User: The target is a YciI family protein from Alphaproteobacteria: MRRIPSSLFLLAACLFASSASAASEPAEVAPEATAATASELFVVIYRPGPAWQTGRPMNEQGLLPHGRYMRGLLDAGSLFAGGGFVGSDGGMAVLRAADLEAARAMVSVDPAVTSGIFVAEVEHWRPRFQSPEPLPRRASGS

The starting design is a 79-residue minibinder: SELEELKKEFKREAKRRFESVLRLYRSGKMSADRLKEVRAAVEVYYALVGQATSEEAVRILRDSADDYLDAIERKYGLN

Backbone model:
Amino acid sequence: MRRIPSSLFLLAACLFASSASAASEPAEVAPEATAATASELFVVIYRPGPAWQTGRPMNEQGLLPHGRYMRGLLDAGSLFAGGGFVGSDGGMAVLRAADLEAARAMVSVDPAVTSGIFVAEVEHWRPRFQSPEPLPRRASGS
Amino acid sequence: SELEELKKEFKREAKRRFESVLRLYRSGKMSADRLKEVRAAVEVYYALVGQATSEEAVRILRDSADDYLDAIERKYGLN
């Protein structure tokens, strides 16, 4: 069975996100940096996708590029929290972005998604209950 | 600063890489929809690099962007 390529998945997501706005930005316009305030939070749920190898643990799926991308997001201030599930395959990330379209774009370039190892669902999240205590850290590499 | 210079280098290189992708599109090797997808991806990296506060963060994001663009160029005929 032929797996749907990650680029096809990305194209479909982009079409949903961007098609309503305008034909005023043709595809040939060079990318520009824009000043955007990343003030909203988005929950991303990662689950095994078409390229996931059943029976192999998560650390054998080829997710090192995904881990580097998550580190990049963290260091750029766009990852609020993230981690793998204990006892099941997949994980969760909380992204900081200006809107849902921006959050979905950040997920669409994730190597786990482009490779098909994970599929991702993105939900706009507004915290209502929040502890003043920081999240516990793993007792590792102190 | 070294951080600001590294960010400027990233932007110059990403622009150069995108012009190579434009040549694939103009030559008929890439659809308009695919070009829009690549443009959106480069914009994600511009925003993330712009937000980065360390040289290490910029290097990580640059390497990720390079991996993405290398895959695009291999798929559509540039090595």
């Amino acid at each position: 069975m032929r797996r749907i390529p990650s680029s096809l998945f990305l194209l479909a997501a982009c079409l949903f996100a961007s098609s309503a706005s305008a034909a005023s930005e043709p595809a040939e316009v060079a990318p520009e940096a824009t000043a955007a305030t990343a003030s909203e939070l988005f929950v991303v749920i990662y689950r095994p996708g078409p390229a996931w190898q059943t029976g192999r643990p998560m650390n054998e799926q080829g997710l090192l590029p995904h881990g580097r991308y998550m580190r990049g997001l963290l260091d750029a201030g766009s990852l609020f929290a993230g981690g793998g599930f204990v006892g099941s395959d997949g994980g969760m990330a909380v992204l900081r972005a200006a809107d849902l379209e921006a959050a979905r774009a950040m997920v669409s370039v994730d190597p786990a998604v482009t490779s098909g190892i994970f599929v991702a669902e993105v939900e706009h999240w507004r915290p209502r209950f929040q502890s003043p205590e920081p999240l516990p850290r793993r007792a590792s590499g102190s | 600063s070294e951080l600001e210079e590294l960010k400027k280098e990233f932007k110059r290189e990403a622009k150069r890489r995108f012009e190579s992708v434009l040549r694939l599109y103009r030559s008929g090797k890439m659809s308009a929809d695919r070009l829009k997808e690549v443009r959106a991806a480069v914009e994600v990296y511009y925003a993330l690099v712009g937000q980065a506060t360390s040289e290490e963060a910029v290097r990580i994001l640059r390497d990720s962007a390079d991996d993405y663009l290398d895959a695009i160029e291999r798929k559509y005929g540039l090595n």

Where does it sit?

Expert: Binder helices 1 and 2 hold a target loop around Pro31, while helices 2 and 3 meet a helical face that includes target Tyr69, Leu73, Ala76, Met106 and Val109. All structures and outcomes here are computed, and none is tested experimentally.

User: With the start as the reference, categorise Q51N/L61F.

Expert: Predicted affinity-neutral, with a shifted pose. Binder Phe61 extends leucine's contact with target Gly72 to Tyr69, Leu73 and Ala76, but the shorter Asn51 loses hydrogen bonds to target Ala76 and Ser78. The effects may cancel.

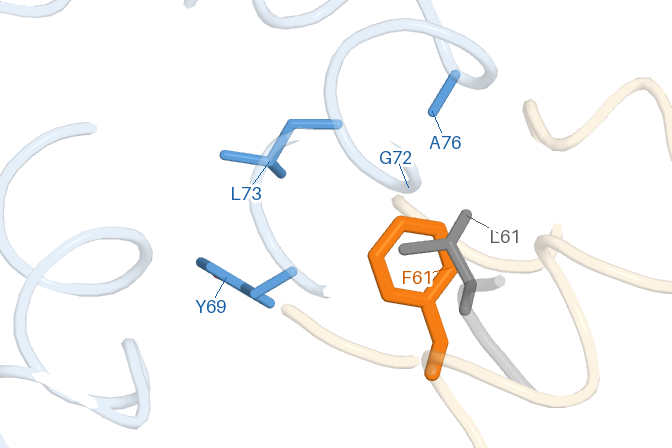
L61F beside target Tyr69, Gly72, Leu73 and Ala76, with the old side chain gray, the new one orange and target residues blue. These views use one predicted model apiece and draw its polar contacts as dashes; the discussion ignores those that don't recur across predictions.

User: Say whether Y46D/S64R raises binding.

Expert: It doesn't; predicted binding falls sharply, with no reliable pose. Binder Tyr46 lies against target Pro31, Glu32 and Ala33, where aspartate would bring like charges together. Arginine may also crowd the space where binder Ser64 grazes target Tyr69.

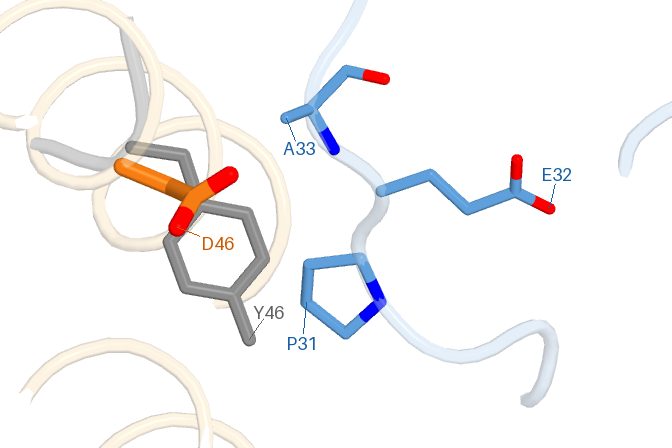
Y46D laid onto the earlier pose, beside target Pro31, Glu32 and Ala33.

User: Does R26H/L35F bring stronger binding than the reference?

Expert: No; modelled binding about matches it, though the pose shifts. Binder Arg26 only brushes target Glu28, and His26, Leu35 and Phe35 make no lasting contact, so little seems at stake.

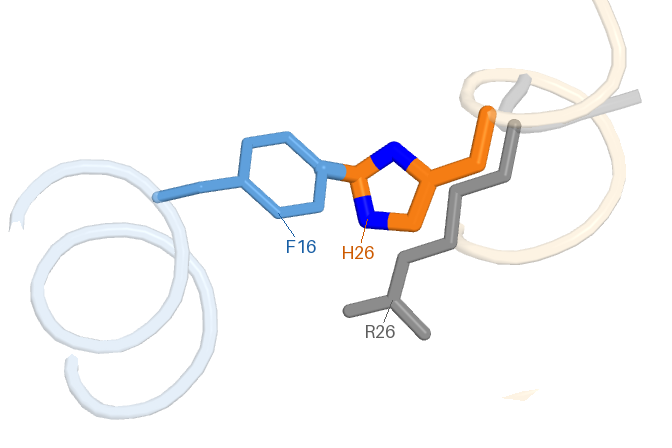
R26H with target Phe16, the old binder laid onto the new pose.

User: How would you class L48Y?

Expert: Affinity-reducing in the prediction, and the pose is uncertain. Binder Leu48 nestles against target Leu73 and Ala76, a nonpolar spot that probably suits a large phenol poorly.

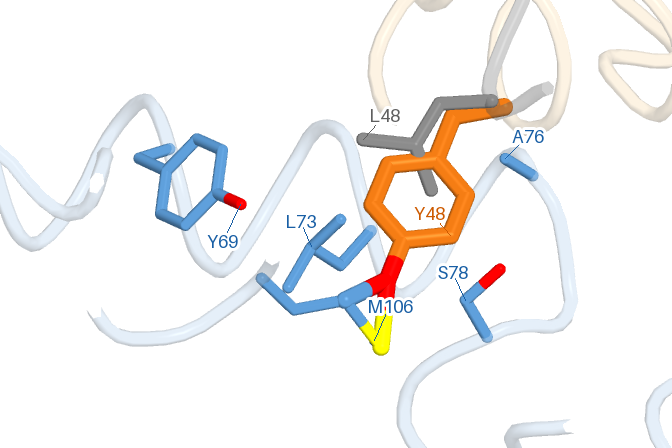
L48Y among target Tyr69, Leu73, Ala76, Ser78 and Met106.

User: Say whether F18K/R26K/L48F improves binding.

Expert: It doesn't; computed binding is far weaker, with no dependable pose. The candidate replaces binder Phe18, which covers target Ala30 and Pro31, with a charged residue and again puts a ring at binder position 48. The replacements' shares cannot be separated.

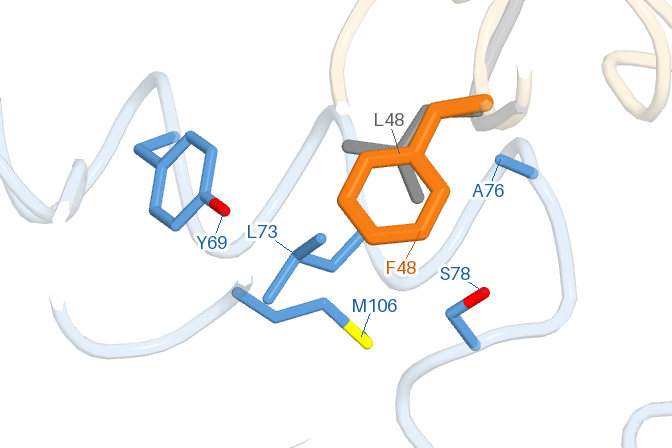
L48F laid onto the earlier pose, among target Tyr69, Leu73, Ala76, Ser78 and Met106.

User: Does E43M strengthen binding?

Expert: No; predicted binding is level. Binder Met43 rests on target Pro31 as glutamate does, suggesting that this contact needs no charge.

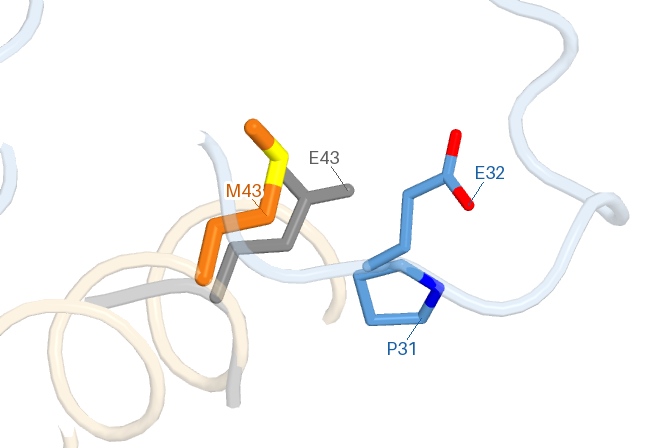
E43M beside target Pro31 and Glu32.

User: Categorise Y46F/Q51N.

Expert: Predicted affinity-enhancing, so it becomes the reference. Binder Phe46 keeps tyrosine's contacts with target Pro31, Glu32 and Ala33, and Asn51 still touches target Ala76 without glutamine's hydrogen bonds. Binder Arg26 gains a salt bridge to target Glu28, and Arg39 settles on target Val29 and Ala30. A firmer hold on the loop may explain the gain, though neither replacement is isolated.

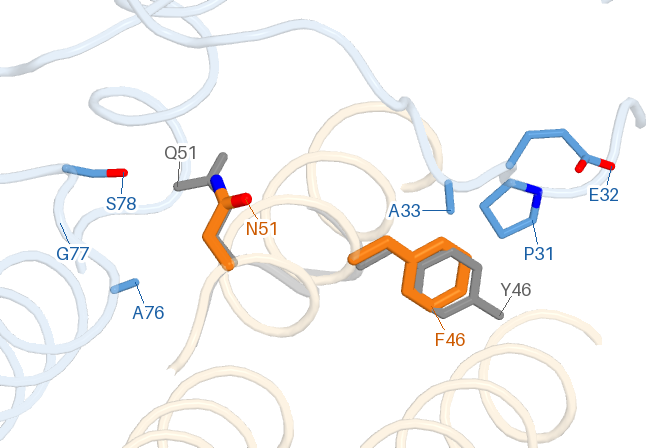
Y46F/Q51N with target Pro31, Glu32, Ala33, Ala76, Gly77 and Ser78.

User: Say whether F18Y raises binding.

Expert: It doesn't; it lowers predicted binding. Binder Tyr18 touches target Ala30 as well as Pro31, but binder Arg39 leaves target Val29 and Ala30, and binder Glu43 loses a hydrogen bond to the target Glu32 backbone. The hydroxyl may unsettle the loop.

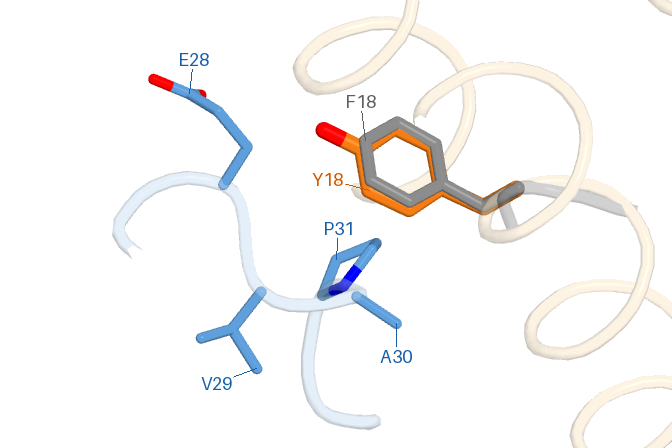
F18Y beside target Glu28 through Pro31, the old binder laid onto the new pose.

User: Does Y68K give stronger binding?

Expert: No, modelled binding weakens. Binder Lys68 still reaches target Val109, but a flexible, charged chain probably covers that nonpolar group less well than a ring.

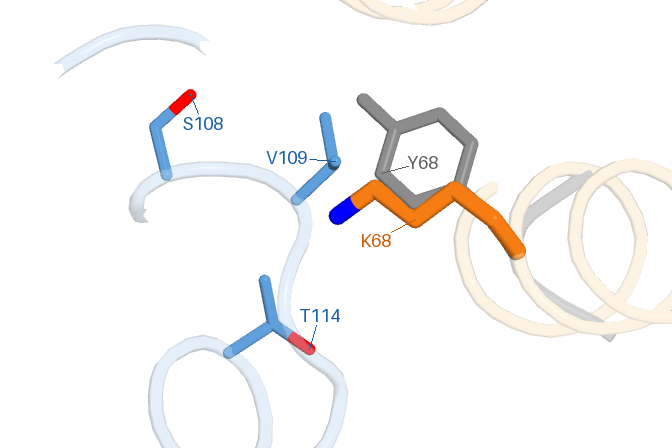
Y68K near target Ser108, Val109 and Thr114.

User: Where does G50A/D63E/S64A fall?

Expert: It is computed to be affinity-reducing. Binder Glu63 gains a salt bridge to target Arg68, Ala50 stays out of contact, and Ala64 skims target Tyr69 as serine does. Binder Tyr68 comes off target Val109, which may outweigh the new charge pair.

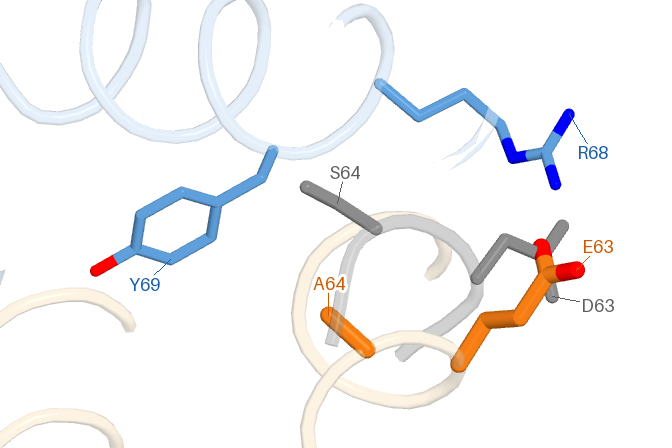
S64A and D63E beside target Arg68 and Tyr69.

User: Say whether D67M helps binding.

Expert: It does in the prediction, and the reference now includes it. Binder Asp67 has no stable contact, whereas methionine reaches target Pro65, plausibly burying some of the proline's nonpolar ring.

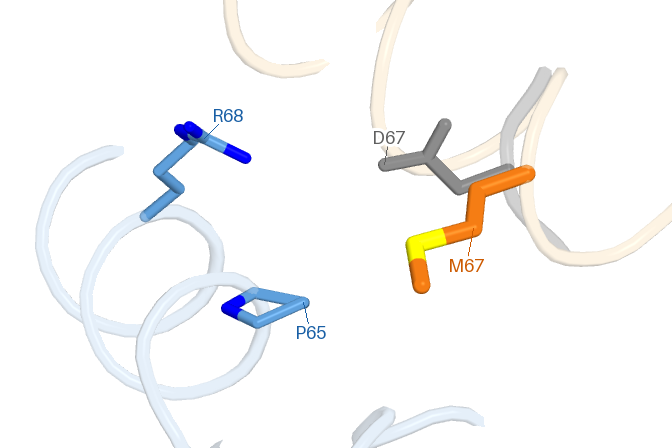
D67M near target Pro65 and Arg68.

User: Does V44D/L48I bind more strongly than that?

Expert: No, predicted binding collapses and no trustworthy pose emerges. Binder Val44 sits on target Ala105 and Met106, where burying a charge would be costly. Isoleucine's branching may also spoil the fit of binder Leu48 against target Tyr69, Leu73 and Ala76.

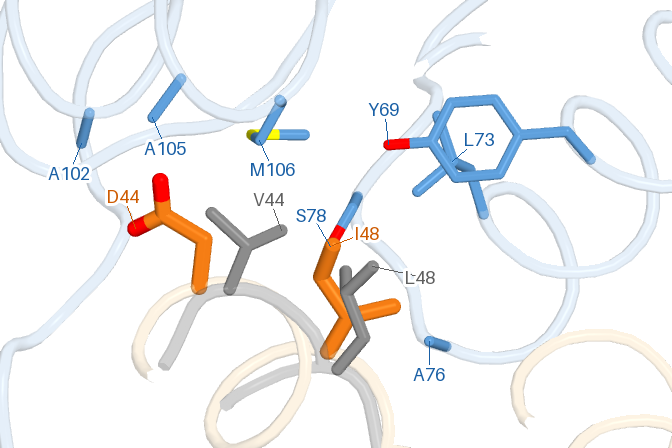
V44D/L48I with target Tyr69, Leu73, Ala76, Ser78, Ala102, Ala105 and Met106.

User: Categorise G50A/I60N/S64A.

Expert: Predicted affinity-enhancing, and all three carry forward. Binder Asn60 keeps isoleucine's contact with target Arg68 and adds a hydrogen bond to its backbone. Binder Ala64 sits closely against target Tyr69 and Pro111, which serine only grazes, while Ala50 makes no contact. Both alanines also appear in the weaker candidate with D63E, so their value may depend on their neighbours.

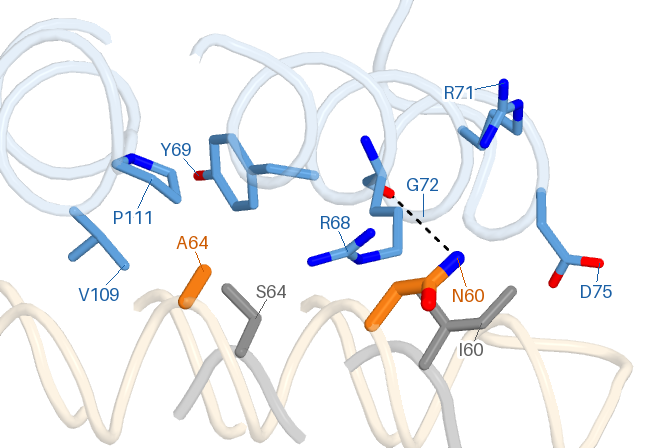
I60N and S64A with target Arg68, Tyr69, Arg71, Gly72, Asp75, Val109 and Pro111.

User: Say whether A64R raises binding.

Expert: It doesn't; modelled binding drops steeply, leaving the pose unresolved. The gap between target Tyr69 and Pro111 seems to fit the methyl of binder Ala64 but not a long, charged chain.

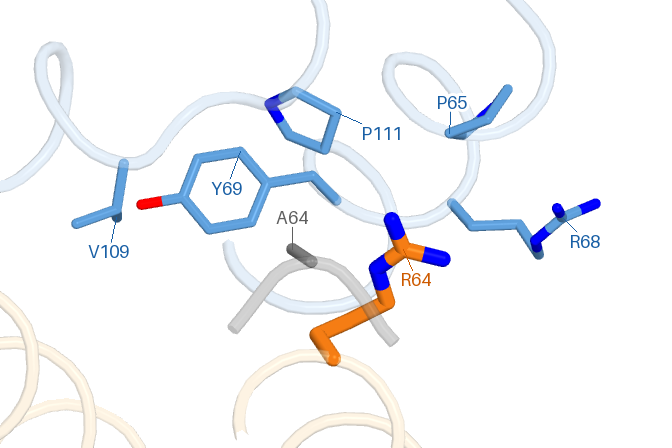
A64R among target Pro65, Arg68, Tyr69, Val109 and Pro111.

User: Does V44A/F46M beat the reference?

Expert: No; predicted binding is about equal. Binder Ala44 still meets target Ala105 and Met106, and Met46 still covers target Pro31 through Ala33. Both sites appear to accept other nonpolar side chains.

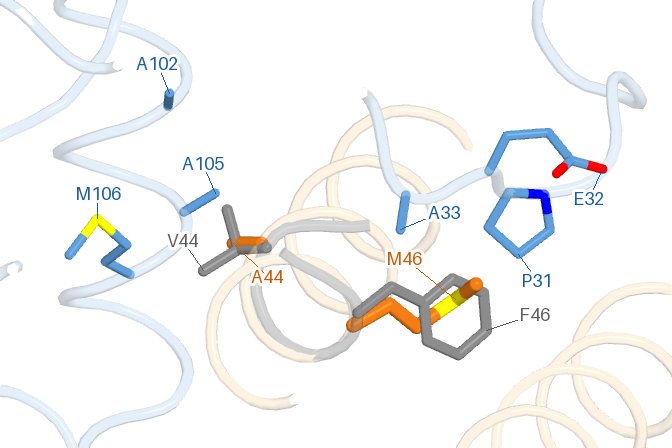
V44A/F46M with target Pro31, Glu32, Ala33, Ala102, Ala105 and Met106.

User: Classify Y25F/K36R/E43Y.

Expert: Predicted affinity-reducing, with a displaced pose. Binder Phe25 loses tyrosine's contacts with target Ala27 and Glu28, and position 36 makes none either way. Binder Tyr43 trades target Pro31 and the Glu32 backbone hydrogen bond for Ala30. The salt bridge to target Glu28 also goes, suggesting a looser hold on the loop.

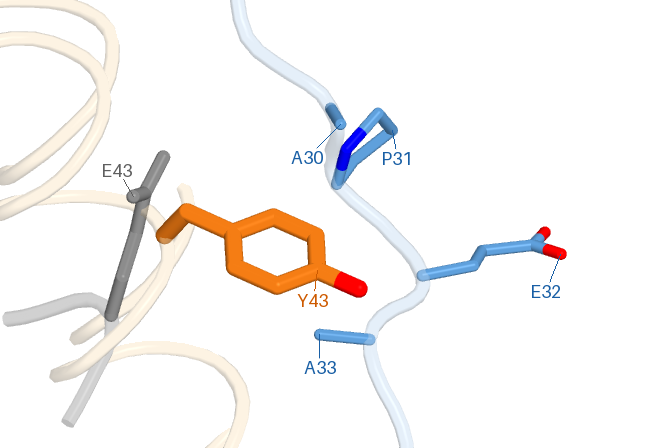
E43Y beside target Ala30 through Ala33.

User: Say whether Y45L improves binding.

Expert: It does, by prediction, and joins the reference. Binder Tyr45 by now has no consistent target contact, while the more compact leucine meets target Val109, a natural nonpolar partner.

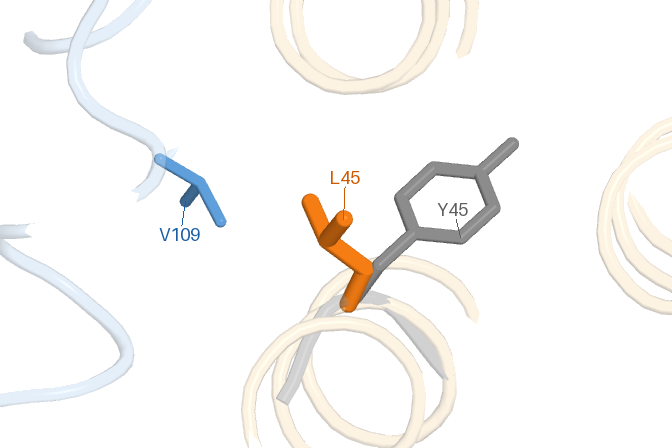
Y45L beside target Val109.

User: Does L61K bring stronger binding?

Expert: No, computed binding weakens greatly. Binder Leu61 lies on target Tyr69 and Gly72; lysine keeps only Tyr69, and binder contacts with target Asp75 and Ala76 are lost too. This patch probably resists a charge, since phenylalanine is tolerated in the earlier pair.

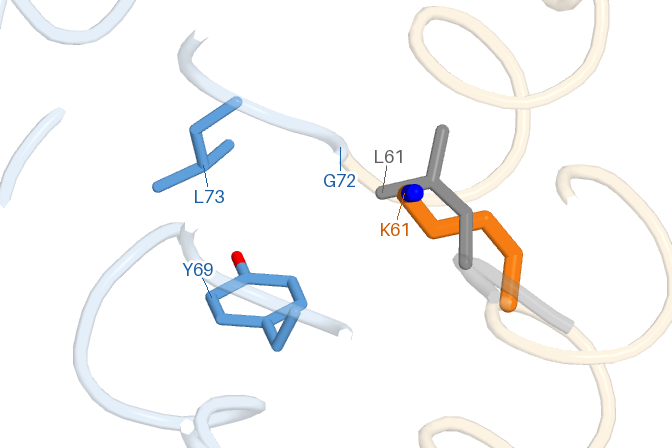
L61K beside target Tyr69, Gly72 and Leu73.

User: Categorise L35M/S54F/M67E.

Expert: Predicted affinity-neutral, so it is not kept. Binder Met35 retains target Ala27 but loses Glu28, and Glu67 has only a faint version of methionine's contact with target Pro65 and Pro111. Binder Phe54 leans on target Asp75, still hydrogen-bonding to it through the backbone, which may compensate.

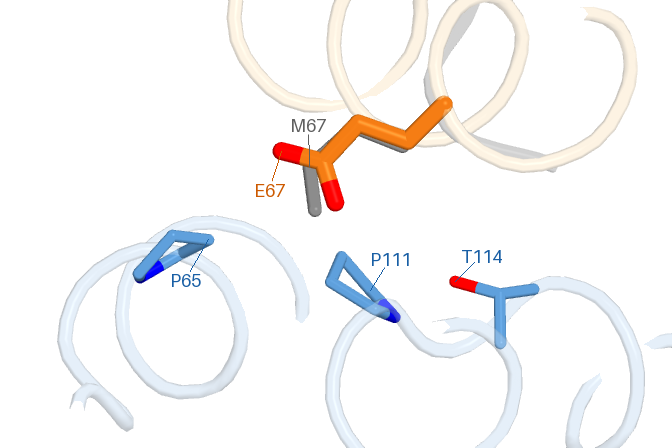
M67E near target Pro65, Pro111 and Thr114.

User: Which design is best overall, and what does this target want?

Expert: The best carries Y45L/Y46F/G50A/Q51N/I60N/S64A/D67M, with a confidently modelled interface and far better predicted binding than the start. Its sequence is: SELEELKKEFKREAKRRFESVLRLYRSGKMSADRLKEVRAAVEVLFALVANATSEEAVRNLRDAADMYLDAIERKYGLN

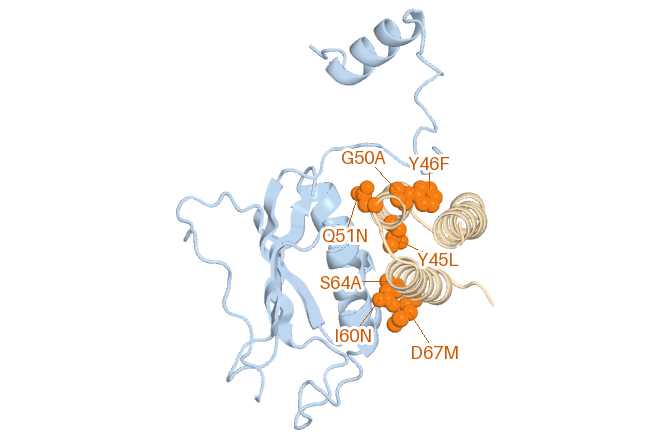
The final complex, target pale blue and binder pale orange, with side chains that differ from the start as orange spheres.

At the target loop, the predictions favor binder Phe18 and an uncharged residue such as Phe46 around target Pro31. Binder Arg26 pairs with target Glu28, while binder Arg39 and Glu43 hydrogen-bond to the loop's backbone.

On the helical face, they favor nonpolar side chains of fitting size: on the binder, a small residue at 44, leucine at 45, 48 and 61, alanine at 64, methionine at 67 and the ring of Tyr68. Binder Asn60 adds a hydrogen bond to the target Arg68 backbone.

They disfavor charge at binder positions 61, 64 and 68, and probably at 18, 44 and 46, where it appears only alongside other replacements. Rings at binder position 48 and a hydroxyl on Phe18 are also best avoided.